# A minibinder for a Fagales RNA-dependent RNA polymerase 1

The target was RNA-dependent RNA polymerase 1 from the plant order Fagales, possibly a single domain of it.

Target sequence: MYNIALHFGYQTSRESFSVLWKQENVFVEFDSKKRNLYFDFPYLSEKYKPEISYENIWQIQHHQPRGQAKNFLLIPLLGAPRIYVEDHTRHWVREVDFTSSCCIGQSSALCLEVPQKEQLPKFHGDFVSYKKNEGPFAQEDNHAELKS

The site spanned several strands, their connecting loops and a short helical stretch. The 69-residue binder met it with two helices, a long loop and two strands.

Starting design: MSEQLERILRPFFPSEEDFEAFKAALERKRRAYAARGIPPPFGPDLDEDREADIEIRPDGTISIREAAQ

Structure prediction before any mutation:
């Protein structure tokens, strides 16, 4: 899933969530072989991948605000995410929290802002564009990547 | 898990089999915590058909309120 807005933070009350750190245009996927939820995004010229084990997820709460074409997923965390950075050889290496105040490591919850699927482009011309290039971070596992 | 939540979550998984396995794991964990009397951190999973107001404030908080009733 591409174009996710990711917010790390903590719940301050039953109806309030404090955001410590946020990132736009995040790729998000559940990896069932590794049994983790992971996020992939560029930040300050590096590529980062925070990972959250399924063992640390026990609730997912959905909200859809009236009049908005967005869905919010709130996920409390039972443990801090593990953070990886892609090195010069394209391998993922464990890294310390790269945020200025350990904002990700201090987080006890996250919020995902999920855009609703929309048929914005006309089905001529623009469709080919979408299929071909979604941007430098598009791994094409979005949009009928392959495998039938 | 509500049907609406399932529709939102399903695309994050590569297959229906993987999604069903995750749902089963999540439900088992919920039951284990409920048996110990530990409430879910964001409160009970209320009727998810209810509307909610969500606001991201300039100070960085996200406010979640059920629609006025």
């Amino acid at each position: 899933m591409y174009n996710i807005a990711l917010h790390f933070g903590y719940q301050t009350s039953r109806e309030s969530f404090s955001v410590l750190w946020k990132q736009e245009n995040v790729f998000v996927e559940f990896d069932s072989k590794k049994r983790n939820l992971y996020f992939d995004f560029p930040y300050l010229s590096e590529k980062y991948k925070p990972e959250i084990s399924y063992e640390n997820i026990w609730q997912i709460q959905h909200h859809q605000p009236r009049g908005q074409a967005k869905n919010f997923l709130l996920i409390p965390l039972l443990g801090a995410p593990r953070i990886y950075v892609e090195d010069h050889t394209r391998h993922w290496v464990r890294e310390v929290d790269f945020t200025s105040s350990c904002c990700i490591g201090q987080s006890s919850a996250l919020c995902l802002e999920v855009p609703q699927k929309e048929q914005l482009p006309k089905f001529h011309g623009d469709f080919v564009s979408y299929k071909k290039n979604e941007g430098p971070f598009a791994q094409e596992d979005n949009h009928a990547e392959l495998k039938s | 898990m509500s049907e609406q939540l399932e529709r939102i979550l399903r695309p994050f998984f590569p297959s229906e089999e993987d999604f069903e396995a995750f749902k089963a794991a999540l439900e088992r964990k919920r039951r284990a915590y409920a048996a110990r009397g530990i409430p879910p951190p964001f409160g009970p999973d209320l009727d998810e058909d209810r509307e909610a107001d969500i606001e991201i404030r300039p100070d960085g908080t996200i406010s979640i309120r059920e629609a006025a009733q």

Nothing was measured in the laboratory: all structures and outcomes were computed. Each round edited the parent, the best design up to that point. Edits always refer to binder residues.

## Helix 1, the strands and neighbouring positions

Round 1 introduced Q4K+P14A+F42L. In helix 1, Q4 contacted target H62 and Q64; in the loops, P14 grazed target F30 and F42 lay against target Q11, Q61, L74, I75, P76 and A109. The predicted effect on binding was favorable, and the variant became the parent. K4 preserved the old contacts, A14 brushed target F123–G125, and L42 kept its backbone hydrogen bonds to target Q59 and Q61. Leucine apparently sufficed here, although no edit was isolated.

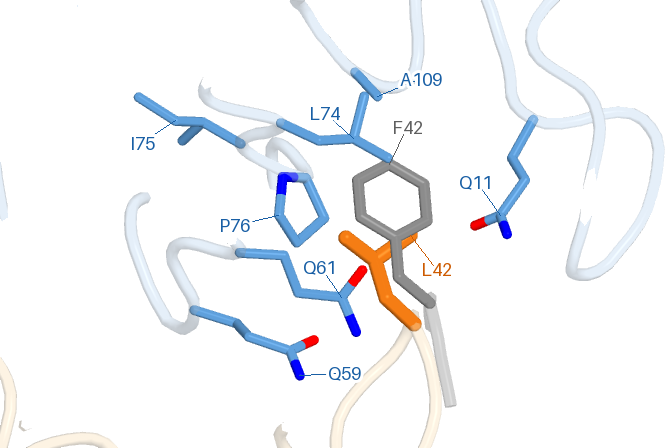
F42L near target Q59, Q61, L74 and P76, with the old side chain gray, the new one orange and target residues blue. The close-ups each come from a single predicted structure, whose polar contacts are dashed; the description keeps to bonds found in a majority of the models.

Round 2 tested I8V in helix 1, where isoleucine touched target H62, N71 and L73. Judged against the parent, its predicted effect was neutral, and it was not adopted. Valine reached the same residues, suggesting that the extra methyl group was dispensable.

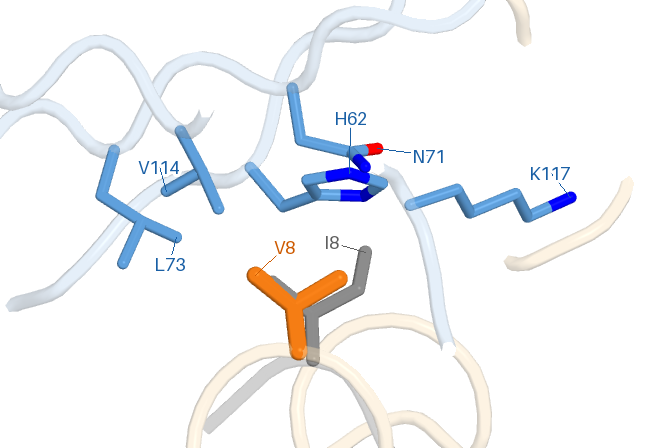
I8V beside target H62, N71 and L73.

Round 3 combined E16K+I62F+A67T. E16 in helix 2 touched target F123, I62 in strand 2 met target H7, F17, V19 and C111, and A67 had no lasting contact. With these edits, the binder was predicted to underperform the parent. K16 lost the target, T67 stayed clear of it, and F62 exchanged target V19 for F72. Either the charge reversal or the bulkier ring may have been responsible.

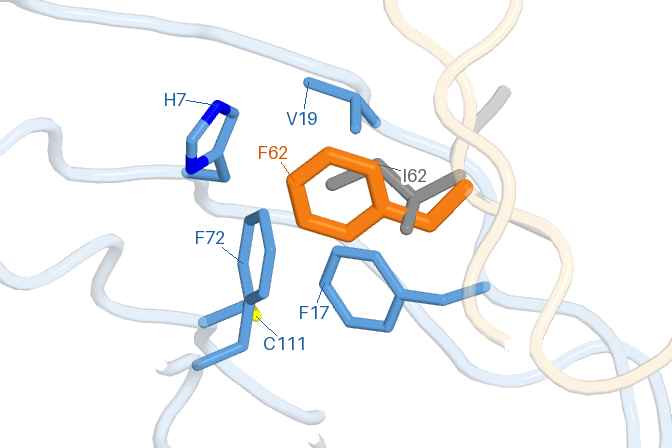
I62F among target H7, F17, V19 and F72.

Round 4 paired F12Y+E66P. F12, ending helix 1, occupied a hydrophobic patch including target I4, V28, F30 and V114, while E66 in strand 2 had no stable partner. The pair proved favorable for predicted binding and was carried forward. Y12 retained target V28 and F30, P66 grazed target E15, and binder A52 gained backbone hydrogen bonds to target Q64 and R66. Better strand pairing could explain the gain, but neither edit was tested alone.

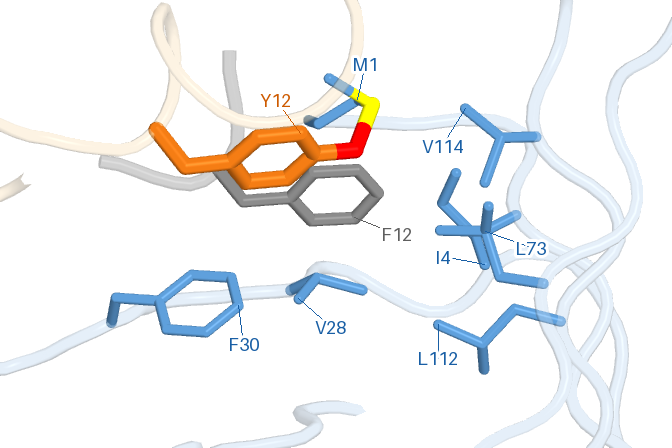
F12Y near target I4, V28, F30 and V114.

Round 5 made I8V+I56H. I8 now touched target H62 and N71, and I56 in strand 1 only skimmed target E113. The predicted effect was an improvement, giving a new parent. V8 met target N71 and L73, and H56 hydrogen-bonded to target E113. A donor suits that carboxylate and is the likelier cause, though I8V had been neutral only in an earlier parent.

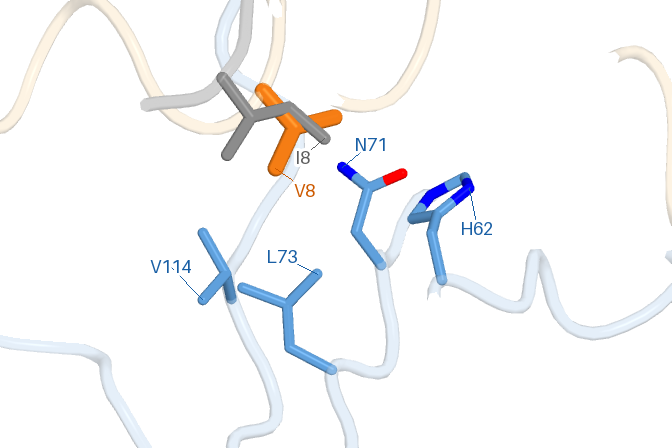
I8V near target N71 and L73.

## Helix 2 and the approach to strand 1

Round 6 introduced A21E+A25L in helix 2. A21 made no persistent contact, and A25 lay just within reach of target R35 and Y54. The variant matched the parent in predicted binding and was set aside. E21 formed a salt bridge with target R35, and L25 rested against target R35 and Y54. Losses elsewhere, including binder K4's hydrogen bond to target Q64, may have offset these additions.

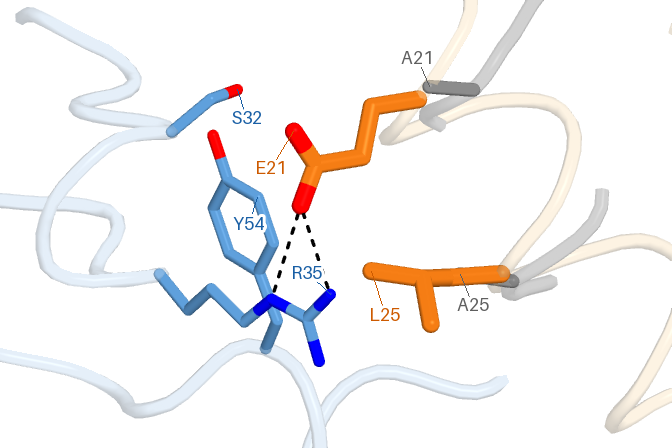
A21E+A25L beside target S32, R35 and Y54.

Round 7 tested A21E alone, again replacing an alanine without a partner. The edit was neutral for predicted binding and was not kept. E21 merely brushed target S32, so the salt bridge appeared unreliable.

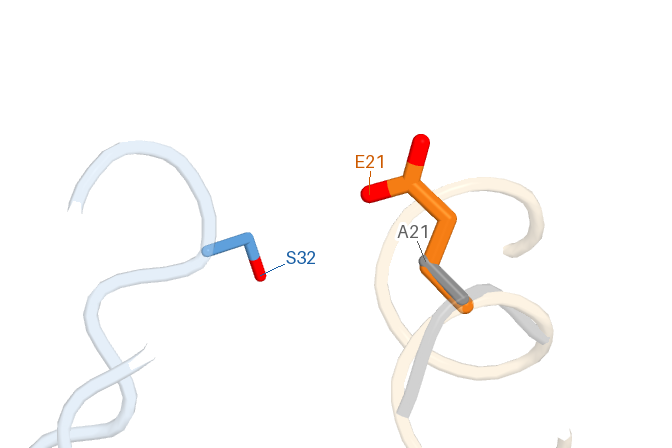
A21E near target S32.

Round 8 isolated A25L, at the alanine bordering target R35 and Y54. Against the parent, the computed effect was neutral, and alanine stayed. L25 contacted target Y54, but extra hydrophobic bulk seemed to add little here.

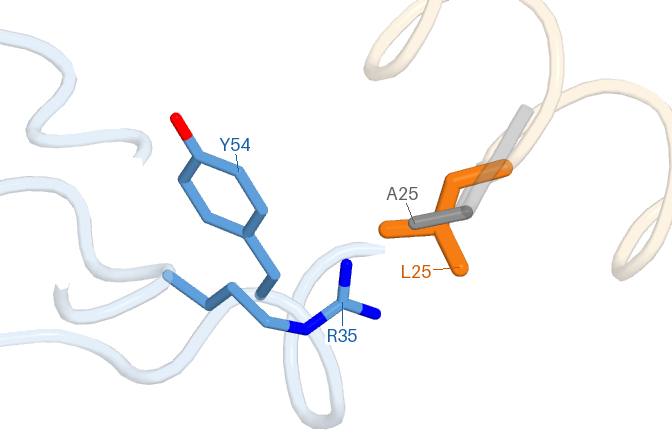
A25L beside target R35 and Y54.

Round 9 combined A24R+R50Y+R57L. A24 in helix 2 and R57 in strand 1 lacked target partners, while loop residue R50 skirted target H63 and Q64. The resulting binder was predicted to underperform the parent. Y50 touched and hydrogen-bonded to target H63, whereas R24 and L57 remained unengaged. These contacts did not explain the decline.

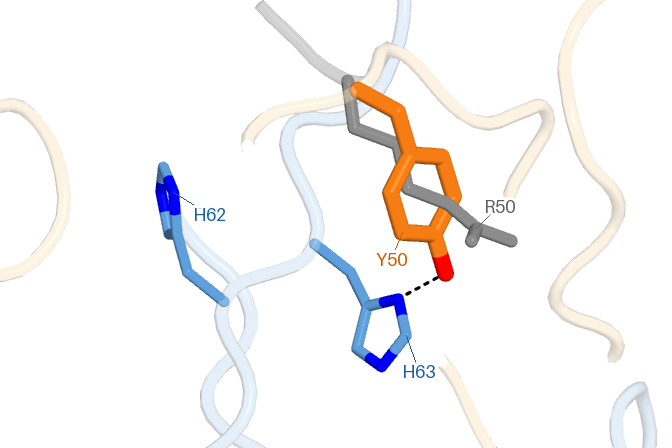
R50Y near target H62 and H63.

## The long loop and flanking contacts

Round 10 made P39I+P41S in the long loop. P39 grazed target W58, and P41 sat against target W58 and P76. The pair was unfavorable for predicted binding and was dropped. Neither new residue held a contact, and binder L42 lost its backbone hydrogen bond to target Q59. The prolines probably both shaped the loop and supplied nonpolar surface.

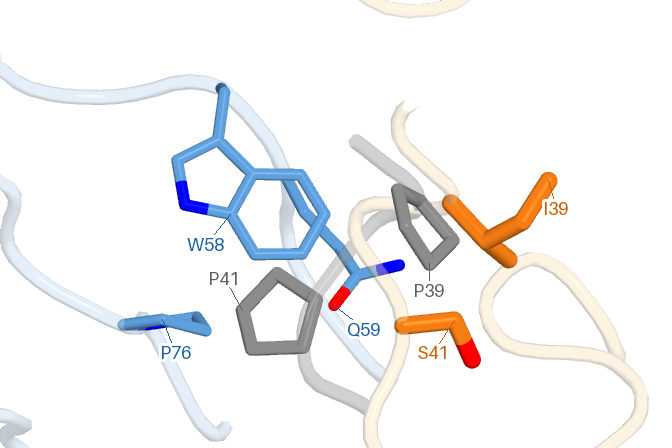
P39I+P41S near target W58, Q59 and P76.

Round 11 paired R10M+I54L. R10 in helix 1 touched target K122 and F123, and I54 in strand 1 touched target P65 and F72. The effect was a large reduction in predicted binding. The binder could not be placed reliably, leaving the cause unresolved. R10's contacts had also vanished in neutral and improved variants, which cast some suspicion on losing the branched, strand-favoring isoleucine.

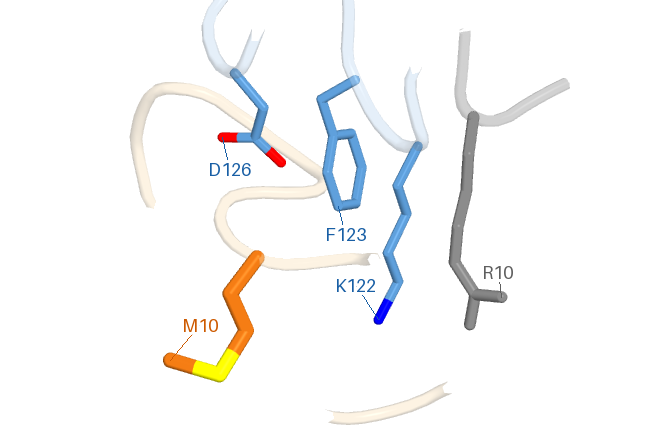
R10M near target K122, F123 and D126, with the variant laid onto the earlier design's pose.

Round 12 tested L42N, replacing the loop leucine that met target Q11, Q59, Q61, L74 and P76. With it in place, the binder fell behind the parent in predicted binding. N42 hydrogen-bonded to all of those glutamines but lost target L74 and P76. The polar bonds apparently could not replace hydrophobic packing.

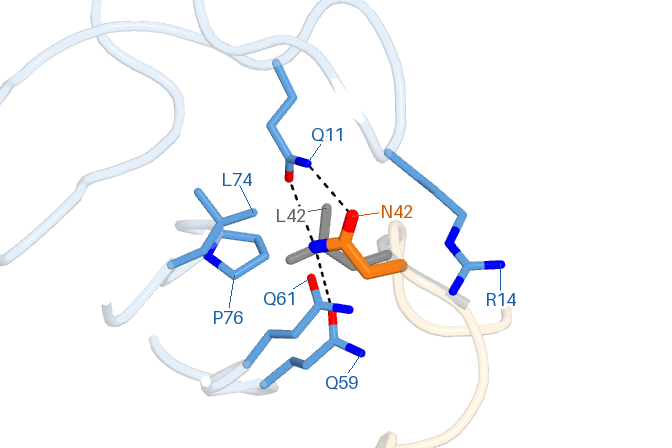
L42N among target Q11, Q59, Q61, L74 and P76.

Round 13 introduced E16F+L42H, changing the same leucine and the glutamate beside target F123. The predicted effect was unfavorable, so the parent stood. F16 found no partner, and H42 turned toward target Q11–S13, away from L74 and P76. This was consistent with a nonpolar preference at position 42, though E16F may have contributed.

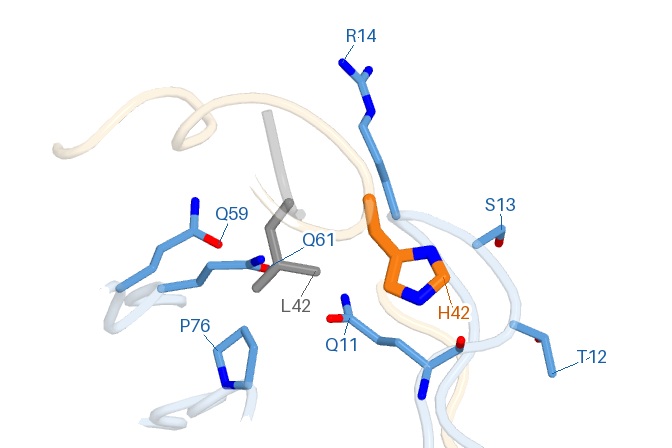
L42H near target Q11, T12, S13 and P76.

## Hydrophobic contacts across the site

Round 14 made L9A+S15G. L9 in helix 1 contacted target F30 and I60, and loop residue S15 brushed target F123. Relative to the parent, predicted binding fell sharply. Neither replacement held onto the target. Shortening the leucine plausibly left a hydrophobic gap, while glycine may have loosened the loop.

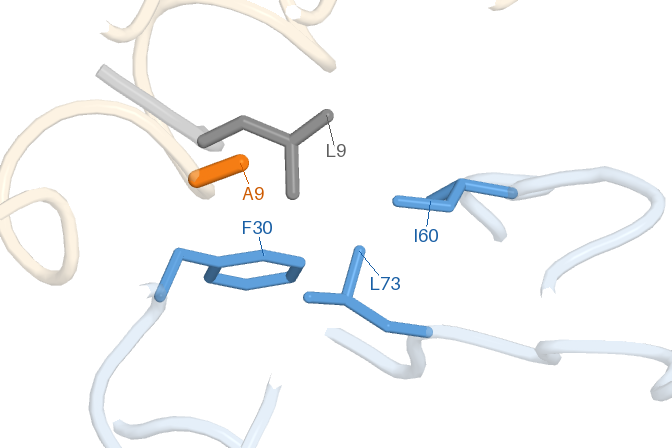
L9A near target F30, I60 and L73.

Round 15 combined P39W+G60V+I62W. P39 skimmed target W58. In strand 2, G60 and I62 paired with the backbone of target V19 and F17, respectively, and I62 also touched target H7, V19 and F72. The variant was predicted to underperform the parent by a wide margin. The pose shifted and both pairings disappeared, with V60 disengaged, W62 reaching target R14–F17 and P65, and W39 still only skimming target W58. Added bulk probably disrupted the strand alignment.

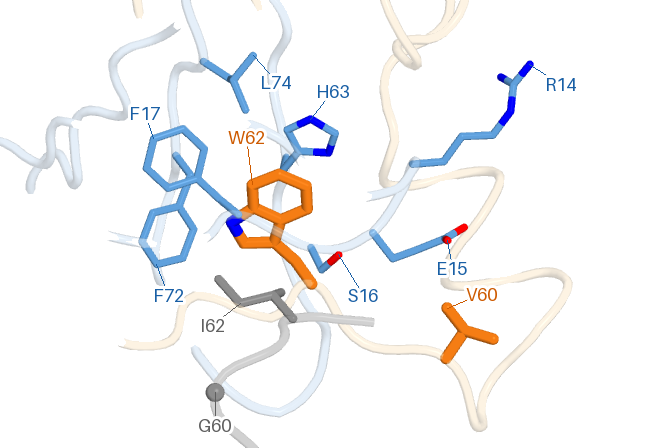
G60V+I62W near target E15, S16, F17 and F72, with the old binder laid onto the new pose.

Round 16 introduced L9R+I38R+G43S. L9 met target F30 and I60, while in the long loop I38 touched target W58 and the G43 backbone hydrogen-bonded to target Q59. The combination was strongly unfavorable for predicted binding. No dependable binding geometry emerged. Charges at hydrophobic contacts or the loss of glycine's backbone freedom could each have been responsible.

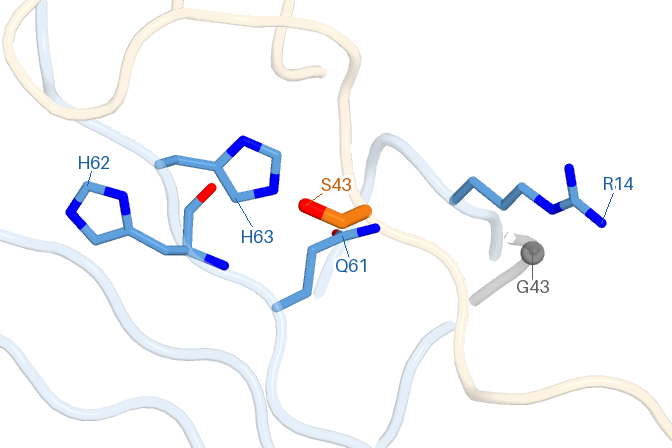
G43S near target R14, Q61, H62 and H63, with the variant laid onto the earlier design's pose.

Round 17 tested Y33L in helix 2, where tyrosine lay against target W58 and L78. Its predicted effect was an improvement, and it was retained. L33 kept both partners, and binder P41 gained contact with target Q59. The smaller, helix-favoring leucine may have fitted this nonpolar patch more comfortably.

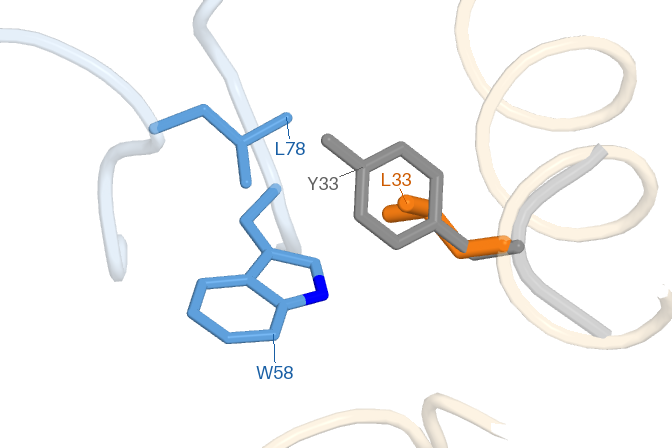
Y33L beside target W58 and L78.

## The complete interface

The best design carried Q4K+I8V+F12Y+P14A+Y33L+F42L+I56H+E66P. It was predicted to bind far better than the starting design, with a confidently modelled interface.

Final design: MSEKLERVLRPYFASEEDFEAFKAALERKRRALAARGIPPPLGPDLDEDREADIEHRPDGTISIRPAAQ

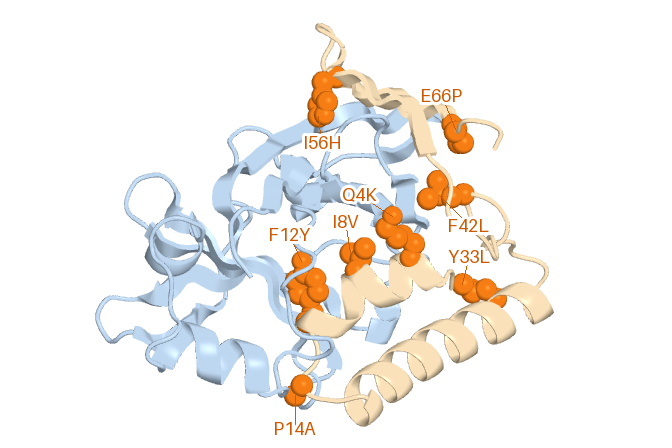
The final complex, with the target pale blue, the binder pale orange and side chains that differ from the start as orange spheres.

## What the target wants from a binder

The predictions favored hydrophobic coverage of target F30, Y54, I57 and I60, supplied by binder L9, Y12, F13, F22 and L26, of which the last three were never varied. Leucine suited position 33, against target W58 and L78, and position 42, against target L74 and P76. Position 8 accepted isoleucine or valine, and a hydrogen-bond donor at position 56 appeared to suit target E113.

They also favored preserving the loop's P39, P41 and G43, along with I54, G60 and I62 in the strands, although this evidence came from combined edits. Changes to avoid included polar residues at position 42 and, less certainly, shrinking or charging position 9, replacing E16 and enlarging positions 60 and 62. Added contacts at positions 21 and 25 brought no predicted benefit.